**A nanobody against a B-box domain: reading the interface side chain by side chain**

The residue that catches the eye on this target is a phenylalanine, a bulky aromatic ring held in a loop with an aspartate just before it and cysteines on both sides. The protein is a B box-type domain-containing protein from Thermodesulfobacteriota, and B-box domains are small folds built around bound zinc. The question for the binder, a nanobody, was what to place against that ring and the polar, cysteine-rich surface around it.

Target sequence: MEKEKRKKKKLAPGICDFCGEESPLCYICTHCEFTICQRCFIEHQKLFTRTGVTWVCPNCLNWETL

Starting nanobody: QVQLVESGGGSAQPGGSLRLSCAVSGSISDINFFGWFRQAPGKQRELVARINRKTGRTNYADSVKGRFTISRDNGWNTVYLQSNSLKPEDSAVYYCNVLTFYIEYDSIEQYWGQGTQVTVSS

Predicted complex (target, then binder):
Amino acid sequence: MEKEKRKKKKLAPGICDFCGEESPLCYICTHCEFTICQRCFIEHQKLFTRTGVTWVCPNCLNWETL
Amino acid sequence: QVQLVESGGGSAQPGGSLRLSCAVSGSISDINFFGWFRQAPGKQRELVARINRKTGRTNYADSVKGRFTISRDNGWNTVYLQSNSLKPEDSAVYYCNVLTFYIEYDSIEQYWGQGTQVTVSS
Repeated sequence: MEKEKRKKKKLAPGICDFCGEESPLCYICTHCEFTICQRCFIEHQKLFTRTGVTWVCPNCLNWETL
Repeated sequence: QVQLVESGGGSAQPGGSLRLSCAVSGSISDINFFGWFRQAPGKQRELVARINRKTGRTNYADSVKGRFTISRDNGWNTVYLQSNSLKPEDSAVYYCNVLTFYIEYDSIEQYWGQGTQVTVSS
């Protein structure tokens, strides 16, 4: 049985849900696992309501810390 | 511009199954994600399952992995949630949801159905 806390990584390799491409580091929502590569995150910061230390997941609308 | 109508809710015994359907009308080609959320009395609405229209990738809440399956017809006119091995804690109103990115305006848009009740006896 996998440990729950170790499954919820904020930065990990993944497939970007915005562009569909694989990236070695993605921002991952801890609530719904929505996954955004760094390029899309930077290019479309308004979609993610990014501040210097927070962002909002566009899928579940929960906010995240960086 | 998108309308969603859920159906297939009802009562089930523990261990039973229900298949929820979401009829989708409107501008389907612009939709990025289809999802199922649920909300039990006194609790926050939570994601159950989602599917990426462009890639076909699915994601599930840990509490439903292995038991629930999101799927769709070829035209994305209906999205389904096959809910197996139901438990009393699955009792909730289930909502169909779509999310569209409007890149030109750096904005998102979400649409929600009215919900369908699922009740699993304790």

Both chains are numbered sequentially from their first residue, so the nanobody numbers are not those of a standard antibody scheme. The phenylalanine is the target's Phe18, and the aspartate is Asp17. All structures here are models, and whether each change helped or hurt binding was likewise computed, never tested at the bench. For the starting nanobody, the modelling did not settle on a trustworthy placement against the target, so the early steps have little structure to lean on.

1. The first step joined two substitutions in the binder, Ile31 to Tyr in CDR1 and Phe101 to Ile in CDR3. The pair was predicted to bind about as well as the starting design, which therefore stayed the current lead. One change added an aromatic ring and the other removed one, but neither position had a dependable contact before or after. The structure gives no reason for the tie.

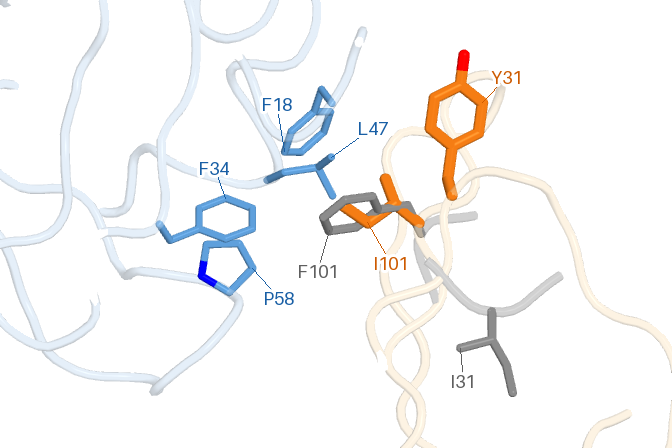
This close-up shows the binder's Ile31 to Tyr and Phe101 to Ile, with old side chains in gray, new ones in orange and the target's Phe18, Phe34, Leu47 and Pro58 in blue. In every panel, a dashed line is a polar contact in that particular model; the description keeps to bonds found in a majority of the models.

2. Next came two substitutions in CDR2, Arg50 to His and Lys54 to Tyr. Together they were predicted to bind worse, and the current lead was kept. Both replaced a long, positively charged side chain with a ring. Since the placement was still unsettled on both sides of the comparison, the contacts explain nothing, and the loss cannot be assigned to either residue.

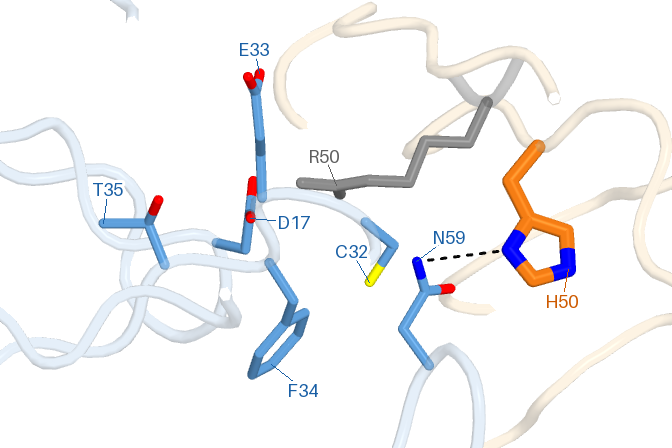
This close-up shows the binder's Arg50 to His near the target's Asp17, Cys32, Glu33, Phe34, Thr35 and Asn59.

3. A single substitution in CDR3 followed, Asp106 to Leu. It was predicted to bind more weakly, so the lead did not change. The step swapped a negatively charged side chain for a greasy one. That may have suited a polar neighborhood poorly, though no reliable contact was modelled for either residue to confirm it.

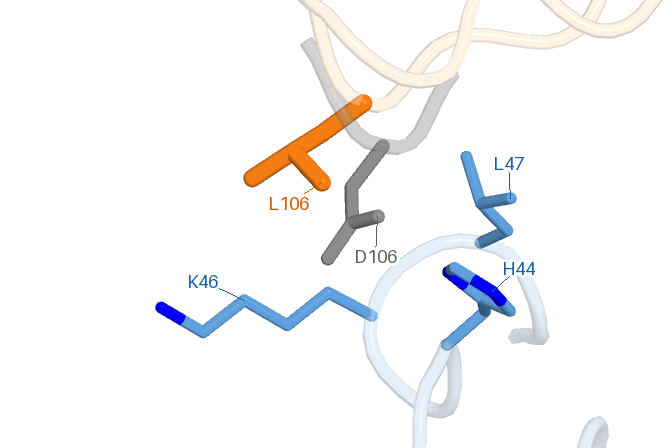
This close-up shows the binder's Asp106 to Leu near the target's His44, Lys46 and Leu47.

4. Phe101 to Ile was then tried alone. The prediction was again a tie with the current lead, and the substitution was not carried forward. The new isoleucine did rest against the target's Phe18, as one greasy side chain against another. With no trustworthy contact for the original phenylalanine, there was nothing to weigh that against.

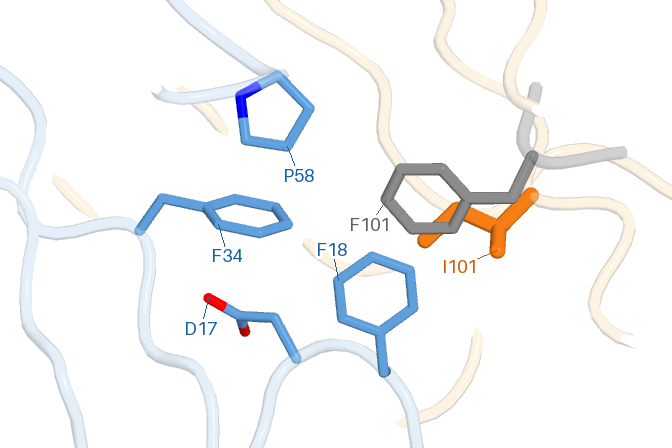
This close-up shows the binder's Phe101 to Ile near the target's Asp17, Phe18, Phe34 and Pro58.

5. This step combined Phe33 to Ala in CDR1 with Gln110 to His in CDR3. The double variant was predicted to bind better and became the new current lead. Ala33 made only slight contact with the target's Asn59. His110 did more: it hydrogen-bonded to the backbone of Pro58 and lay against Leu61. A histidine is both polar and flat enough to do both jobs, which is a plausible source of the gain, but the two changes were not tested apart.

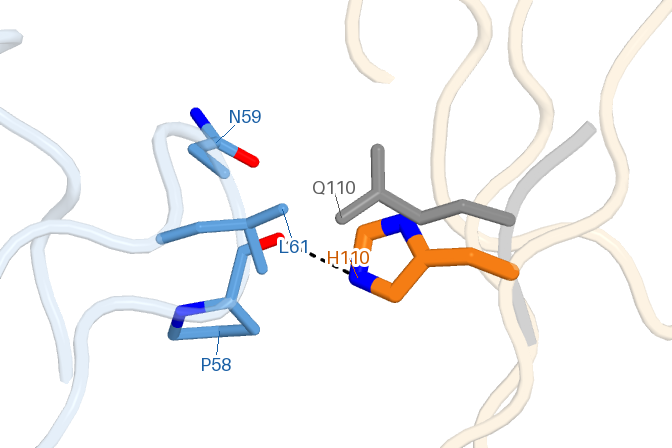
This close-up shows the binder's Gln110 to His near the target's Pro58, Asn59 and Leu61.

6. Asp106 to Thr was the next substitution. It was predicted to bind about equally well, and the lead stayed put. Asp106 had only grazed the target's His44, Lys46 and Leu47, while Thr106 settled against Lys46. Nearby, the binder's Ile103 gained contact with His44 and its Ile108 with Pro58, but its framework Phe37 let go of Leu61. Small gains and a loss may simply have canceled.

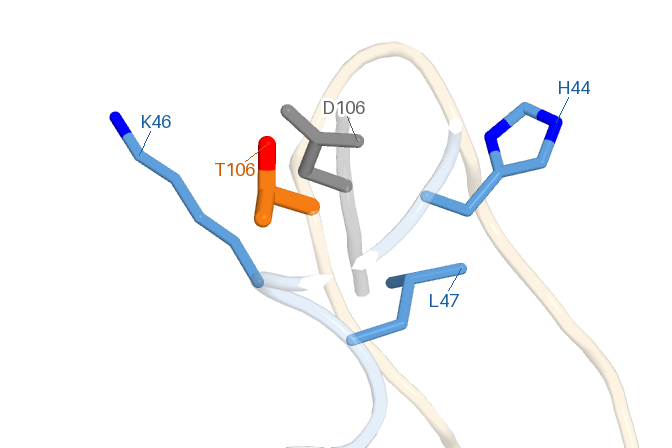
This close-up shows the binder's Asp106 to Thr near the target's His44, Lys46 and Leu47.

7. Two substitutions came together here, Ala33 to Lys in CDR1 and Lys54 to Tyr in CDR2. The pair was predicted to bind far worse, and the lead was retained. Ala33 had little to lose, but Lys54 had been hydrogen-bonding to the backbone of the target's Phe18. Neither new side chain had a dependable contact. Losing the lysine's bond may have contributed, as may placing a charge at position 33; the step cannot say which mattered.

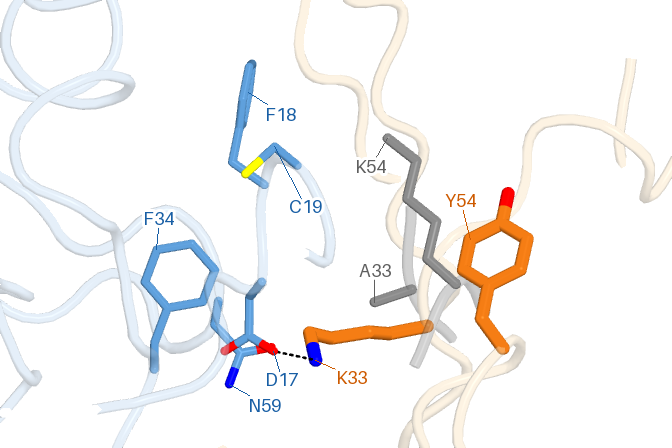
This close-up shows the binder's Ala33 to Lys and Lys54 to Tyr near the target's Asp17, Phe18, Cys19, Phe34 and Asn59.

8. Phe101 to Ile returned, now against the improved lead. This time it was predicted to bind more weakly, and it was dropped. Phe101 had been touching the target's Phe18, Phe48 and Pro58; Ile101 held on to Phe18 alone. The binder's Asp106 gained a hydrogen bond to His44, evidently not enough to compensate. The likely reason is size: the smaller side chain reached fewer partners.

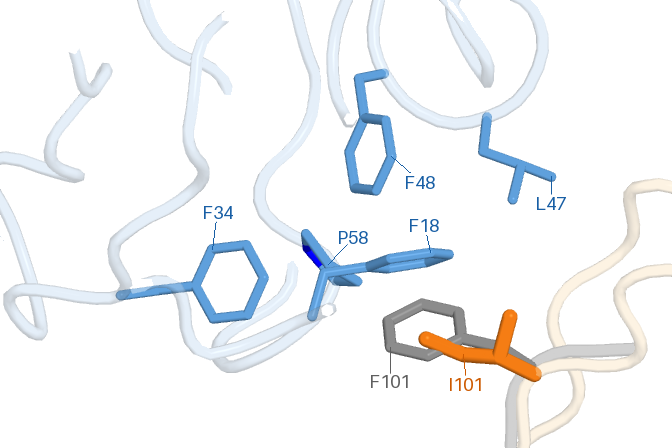
This close-up shows the binder's Phe101 to Ile near the target's Phe18, Phe34, Leu47, Phe48 and Pro58.

9. Phe101 to Leu and Asp106 to Glu, both in CDR3, were made together. The result was predicted to bind worse, leaving the lead as it was. Phe101's contacts with the target's Phe18, Phe48 and Pro58 were no longer dependable, nor was the light touch of position 106 on His44, Lys46 and Leu47. Leucine lacks the aromatic ring, which may have hurt, but the glutamate could share the blame.

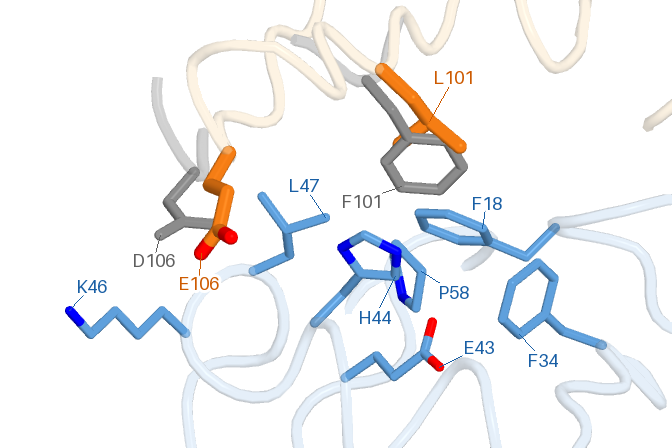
This close-up shows the binder's Phe101 to Leu and Asp106 to Glu near the target's Phe18, Phe34, Glu43, His44, Lys46, Leu47 and Pro58.

10. The next pair was Arg50 to Ile in CDR2 and His110 to Arg in CDR3. It was predicted to bind more weakly, and the lead was unchanged. Ile50 still lay against the target's Asn59 but lost Arg50's hydrogen bonds to that residue and to the backbones of Pro58 and Asn59. Arg110 kept the bond to the Pro58 backbone yet gave up Leu61. Other binder residues found new contacts, including Asn52 with Asp17. The polar bonds lost at position 50 may have outweighed them, though the two changes remain entangled.

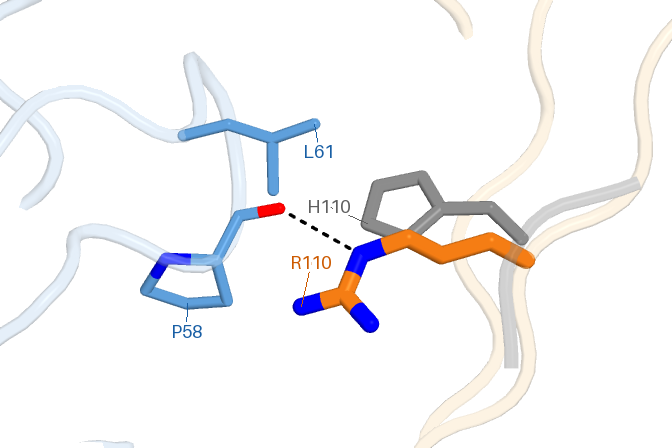
This close-up shows the binder's His110 to Arg near the target's Pro58 and Leu61.

11. Ile108 to Lys, in CDR3, was tested singly. It was predicted to bind better and was carried forward as the new current lead. Ile108 had rested on the target's Leu47 and Phe48. Lys108 stayed against Leu47, and added hydrogen bonds to that residue's backbone and to Thr49. Phe101 meanwhile exchanged Phe48 for Leu47. A lysine has a long greasy stem and a polar tip, so it could plausibly keep the packing and gain the bonds.

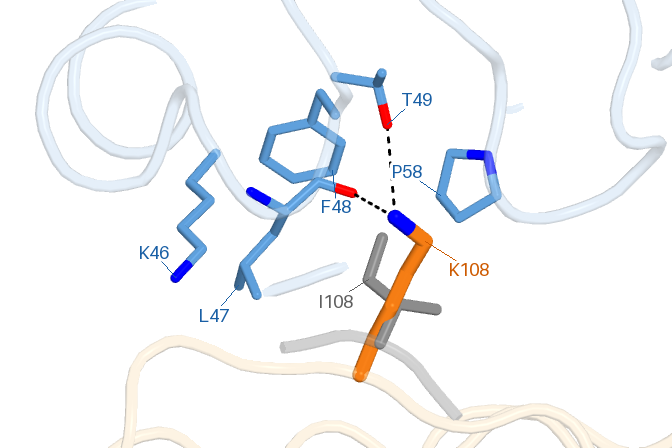
This close-up shows the binder's Ile108 to Lys near the target's Lys46, Leu47, Phe48, Thr49 and Pro58.

12. Asp106 to Tyr followed. It was predicted to bind far more weakly, so the lead held. In this lead Asp106 hydrogen-bonded to the target's His44; Tyr106 lay against Lys46 instead. The disturbance spread: Lys108 moved its packing from Leu47 to Pro58, Arg50 lost its bond to the Pro58 backbone, and Phe37 lost Leu61. The bulk of the ring probably did not fit where the small, charged aspartate had been.

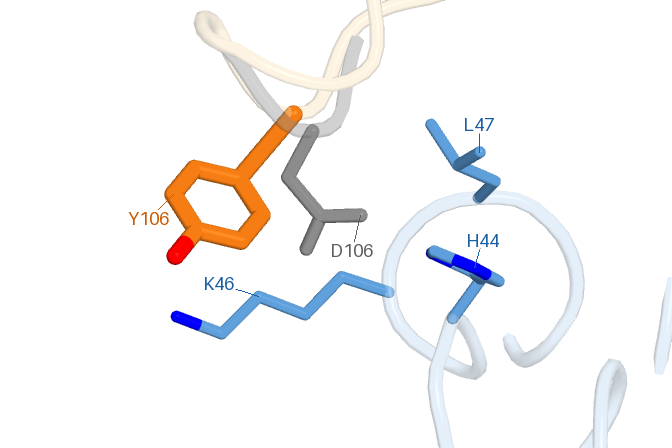
This close-up shows the binder's Asp106 to Tyr near the target's His44, Lys46 and Leu47.

13. His110 to Ile was the next single substitution. It was predicted to bind worse and was not kept. His110 had bonded to the backbone of the target's Pro58 and packed against Leu61, whereas Ile110 made only faint contact with either. Asn52 picked up some packing on Asp17 in return. Isoleucine's side chain cannot hydrogen-bond, which likely accounts for part of the loss.

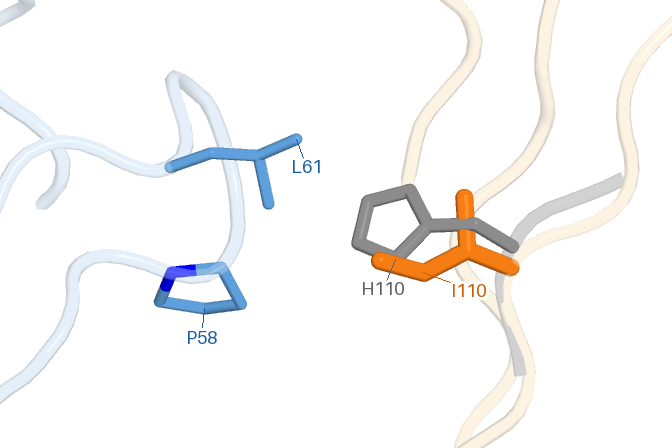
This close-up shows the binder's His110 to Ile near the target's Pro58 and Leu61.

14. Asn32 to Lys in CDR1 was joined with Phe101 to Ile in CDR3. The prediction was far weaker binding, and the lead remained. Asn32 had hydrogen-bonded to the backbone of the target's Asp17, and Phe101 had covered Phe18, Leu47 and Pro58. Neither replacement held a dependable contact. Both losses plausibly hurt, in proportions this step cannot reveal.

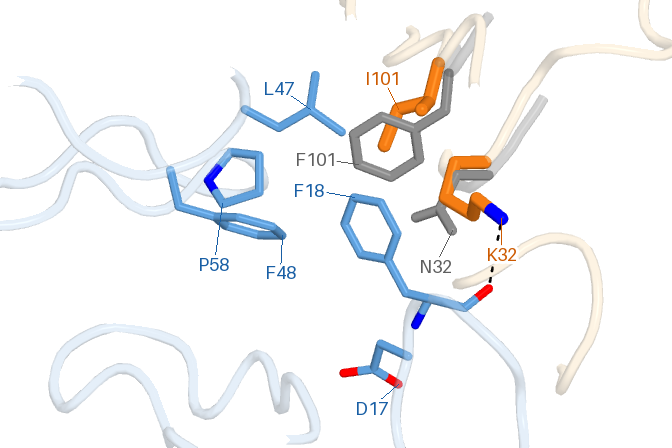
This close-up shows the binder's Asn32 to Lys and Phe101 to Ile near the target's Asp17, Phe18, Leu47, Phe48 and Pro58.

15. Asp106 to Trp put the largest side chain at that position. It was predicted to bind far worse, and the lead was kept. The hydrogen bond to the target's His44 disappeared, and Trp106 only brushed Glu43, Lys46 and Leu47. Lys108 lost its bond to Thr49, and Arg50 its bond to the Pro58 backbone. As with tyrosine, excess bulk is the simplest inference.

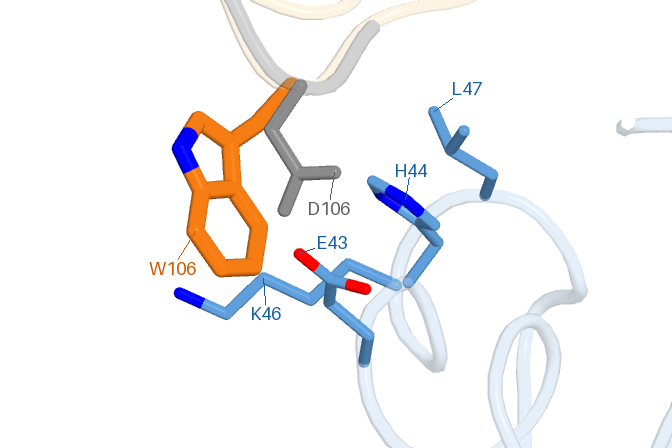
This close-up shows the binder's Asp106 to Trp near the target's Glu43, His44, Lys46 and Leu47.

16. Arg50 to Gly, in CDR2, was made alone. It was predicted to bind more tightly, and became the new current lead. That is surprising on contacts: Arg50 had bonded to the target's Asn59 and to the backbones of Pro58 and Asn59, and Gly50 touched nothing steadily. Elsewhere, Asn52 and Thr55 gained packing on Asp17, and Thr55 a hydrogen bond to it. Yet Lys54 lost its bond to the Phe18 backbone, and the framework's Phe37 and Leu47 lost contacts too. Relief from a long side chain may have let CDR2 sit closer to Asp17, but the contacts do not settle it.

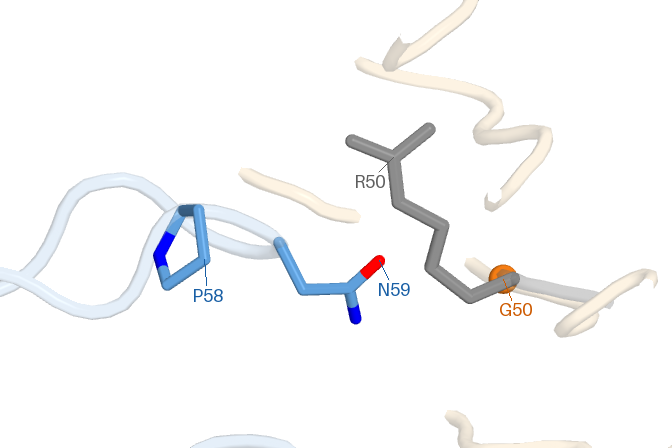
This close-up shows the binder's Arg50 to Gly near the target's Pro58 and Asn59.

17. Arg57 to Val in CDR2 was paired with Phe101 to Leu in CDR3. The pair was predicted to bind far more weakly, and the lead stood. Arg57 had formed a salt bridge with the target's Asp17, packed on it, and hydrogen-bonded to the Ile15 backbone. Valine carries no charge to replace that. Phe101's contacts with Phe18, Leu47 and Pro58 also ceased to be dependable, so the damage cannot be divided.

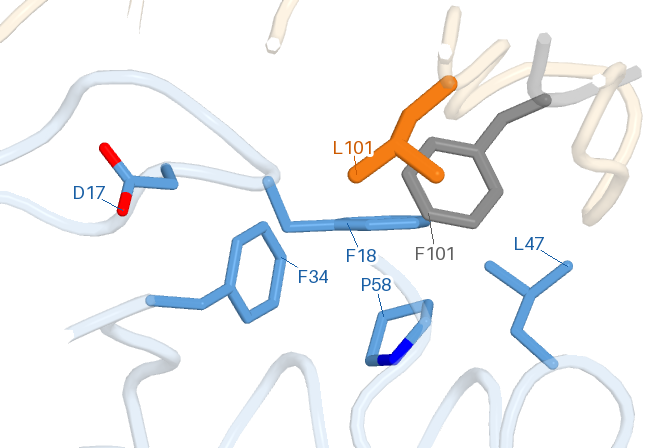
This close-up shows the binder's Phe101 to Leu near the target's Asp17, Phe18, Phe34, Leu47 and Pro58.

18. Asn32 to Leu in CDR1 and Leu99 to Ile in CDR3 were combined. They were predicted to bind far worse, and the lead was retained. Asn32 had been bonding to the backbone of the target's Asp17, and Leu99 packing on Pro58; neither contact survived dependably. Leucine's side chain cannot hydrogen-bond, a likely part of the problem, though Leu99 to Ile was never tried separately.

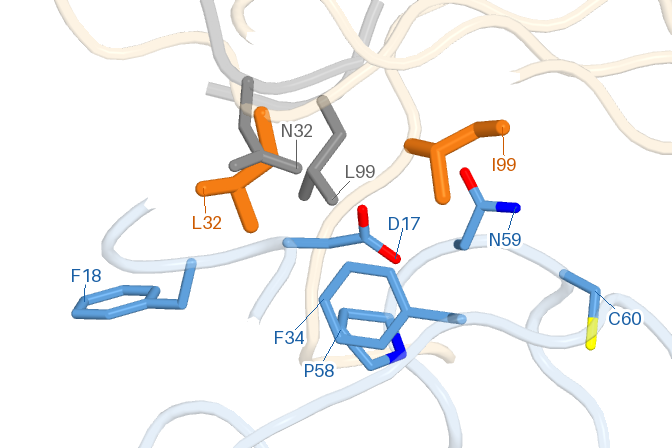
This close-up shows the binder's Asn32 to Leu and Leu99 to Ile, laid onto the earlier design's pose, near the target's Asp17, Phe18, Phe34, Pro58, Asn59 and Cys60.

The best design overall was therefore the one from step 16, carrying Phe33 to Ala, Arg50 to Gly, Ile108 to Lys and Gln110 to His. It was predicted to bind far better than the starting nanobody, with a confidently modelled interface.

Final nanobody: QVQLVESGGGSAQPGGSLRLSCAVSGSISDINAFGWFRQAPGKQRELVAGINRKTGRTNYADSVKGRFTISRDNGWNTVYLQSNSLKPEDSAVYYCNVLTFYIEYDSKEHYWGQGTQVTVSS

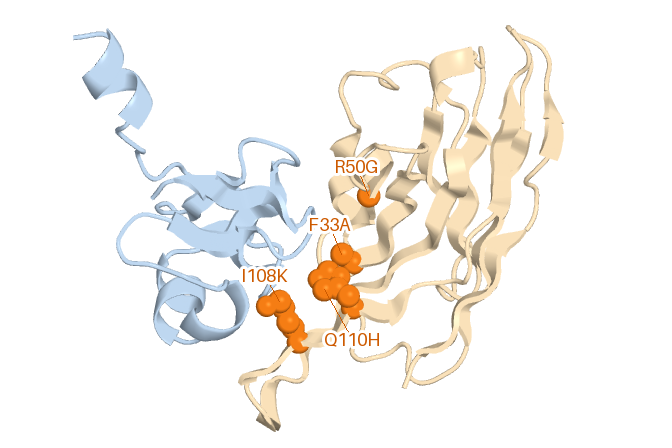
The whole final complex is shown with the target in pale blue, the binder in pale orange and the side chains that differ from the start as orange spheres.

What did this target want from a binder? The predictions favored polar and positively charged groups around the target's Asp17. In the final model, the binder's Arg57 paired with its charge, Thr55 and Asn52 hydrogen-bonded nearby, and Asn32 held its backbone. Replacing Asn32 or Arg57 came with large predicted losses, though always alongside a second change. Lys54 lay along the same loop, and its two replacements by tyrosine, also in pairs, both fared worse.

Against Phe18, Leu47 and Pro58 of the target, the predictions favored a large aromatic side chain at binder position 101. Isoleucine there made no difference in the starting design, but was worse alone once the lead had improved. Leucine was tried only in combination, and those pairs lost as well.

At position 110, histidine was favored for bonding to the Pro58 backbone while covering Leu61; isoleucine alone was worse, and arginine was worse in a pair. At 108, lysine outdid isoleucine by adding polar bonds to its packing on the target's Leu47. At 106, a small polar side chain was favored, beside His44: threonine matched aspartate in an earlier lead, leucine was worse, and tyrosine and tryptophan were much worse.

Position 50 urges caution. Glycine was favored over an arginine with several contacts, so a count of touches there would have misled. The predictions advise against bulky rings at 106, against trimming the aromatic at 101, and against giving up the polar grip on Asp17.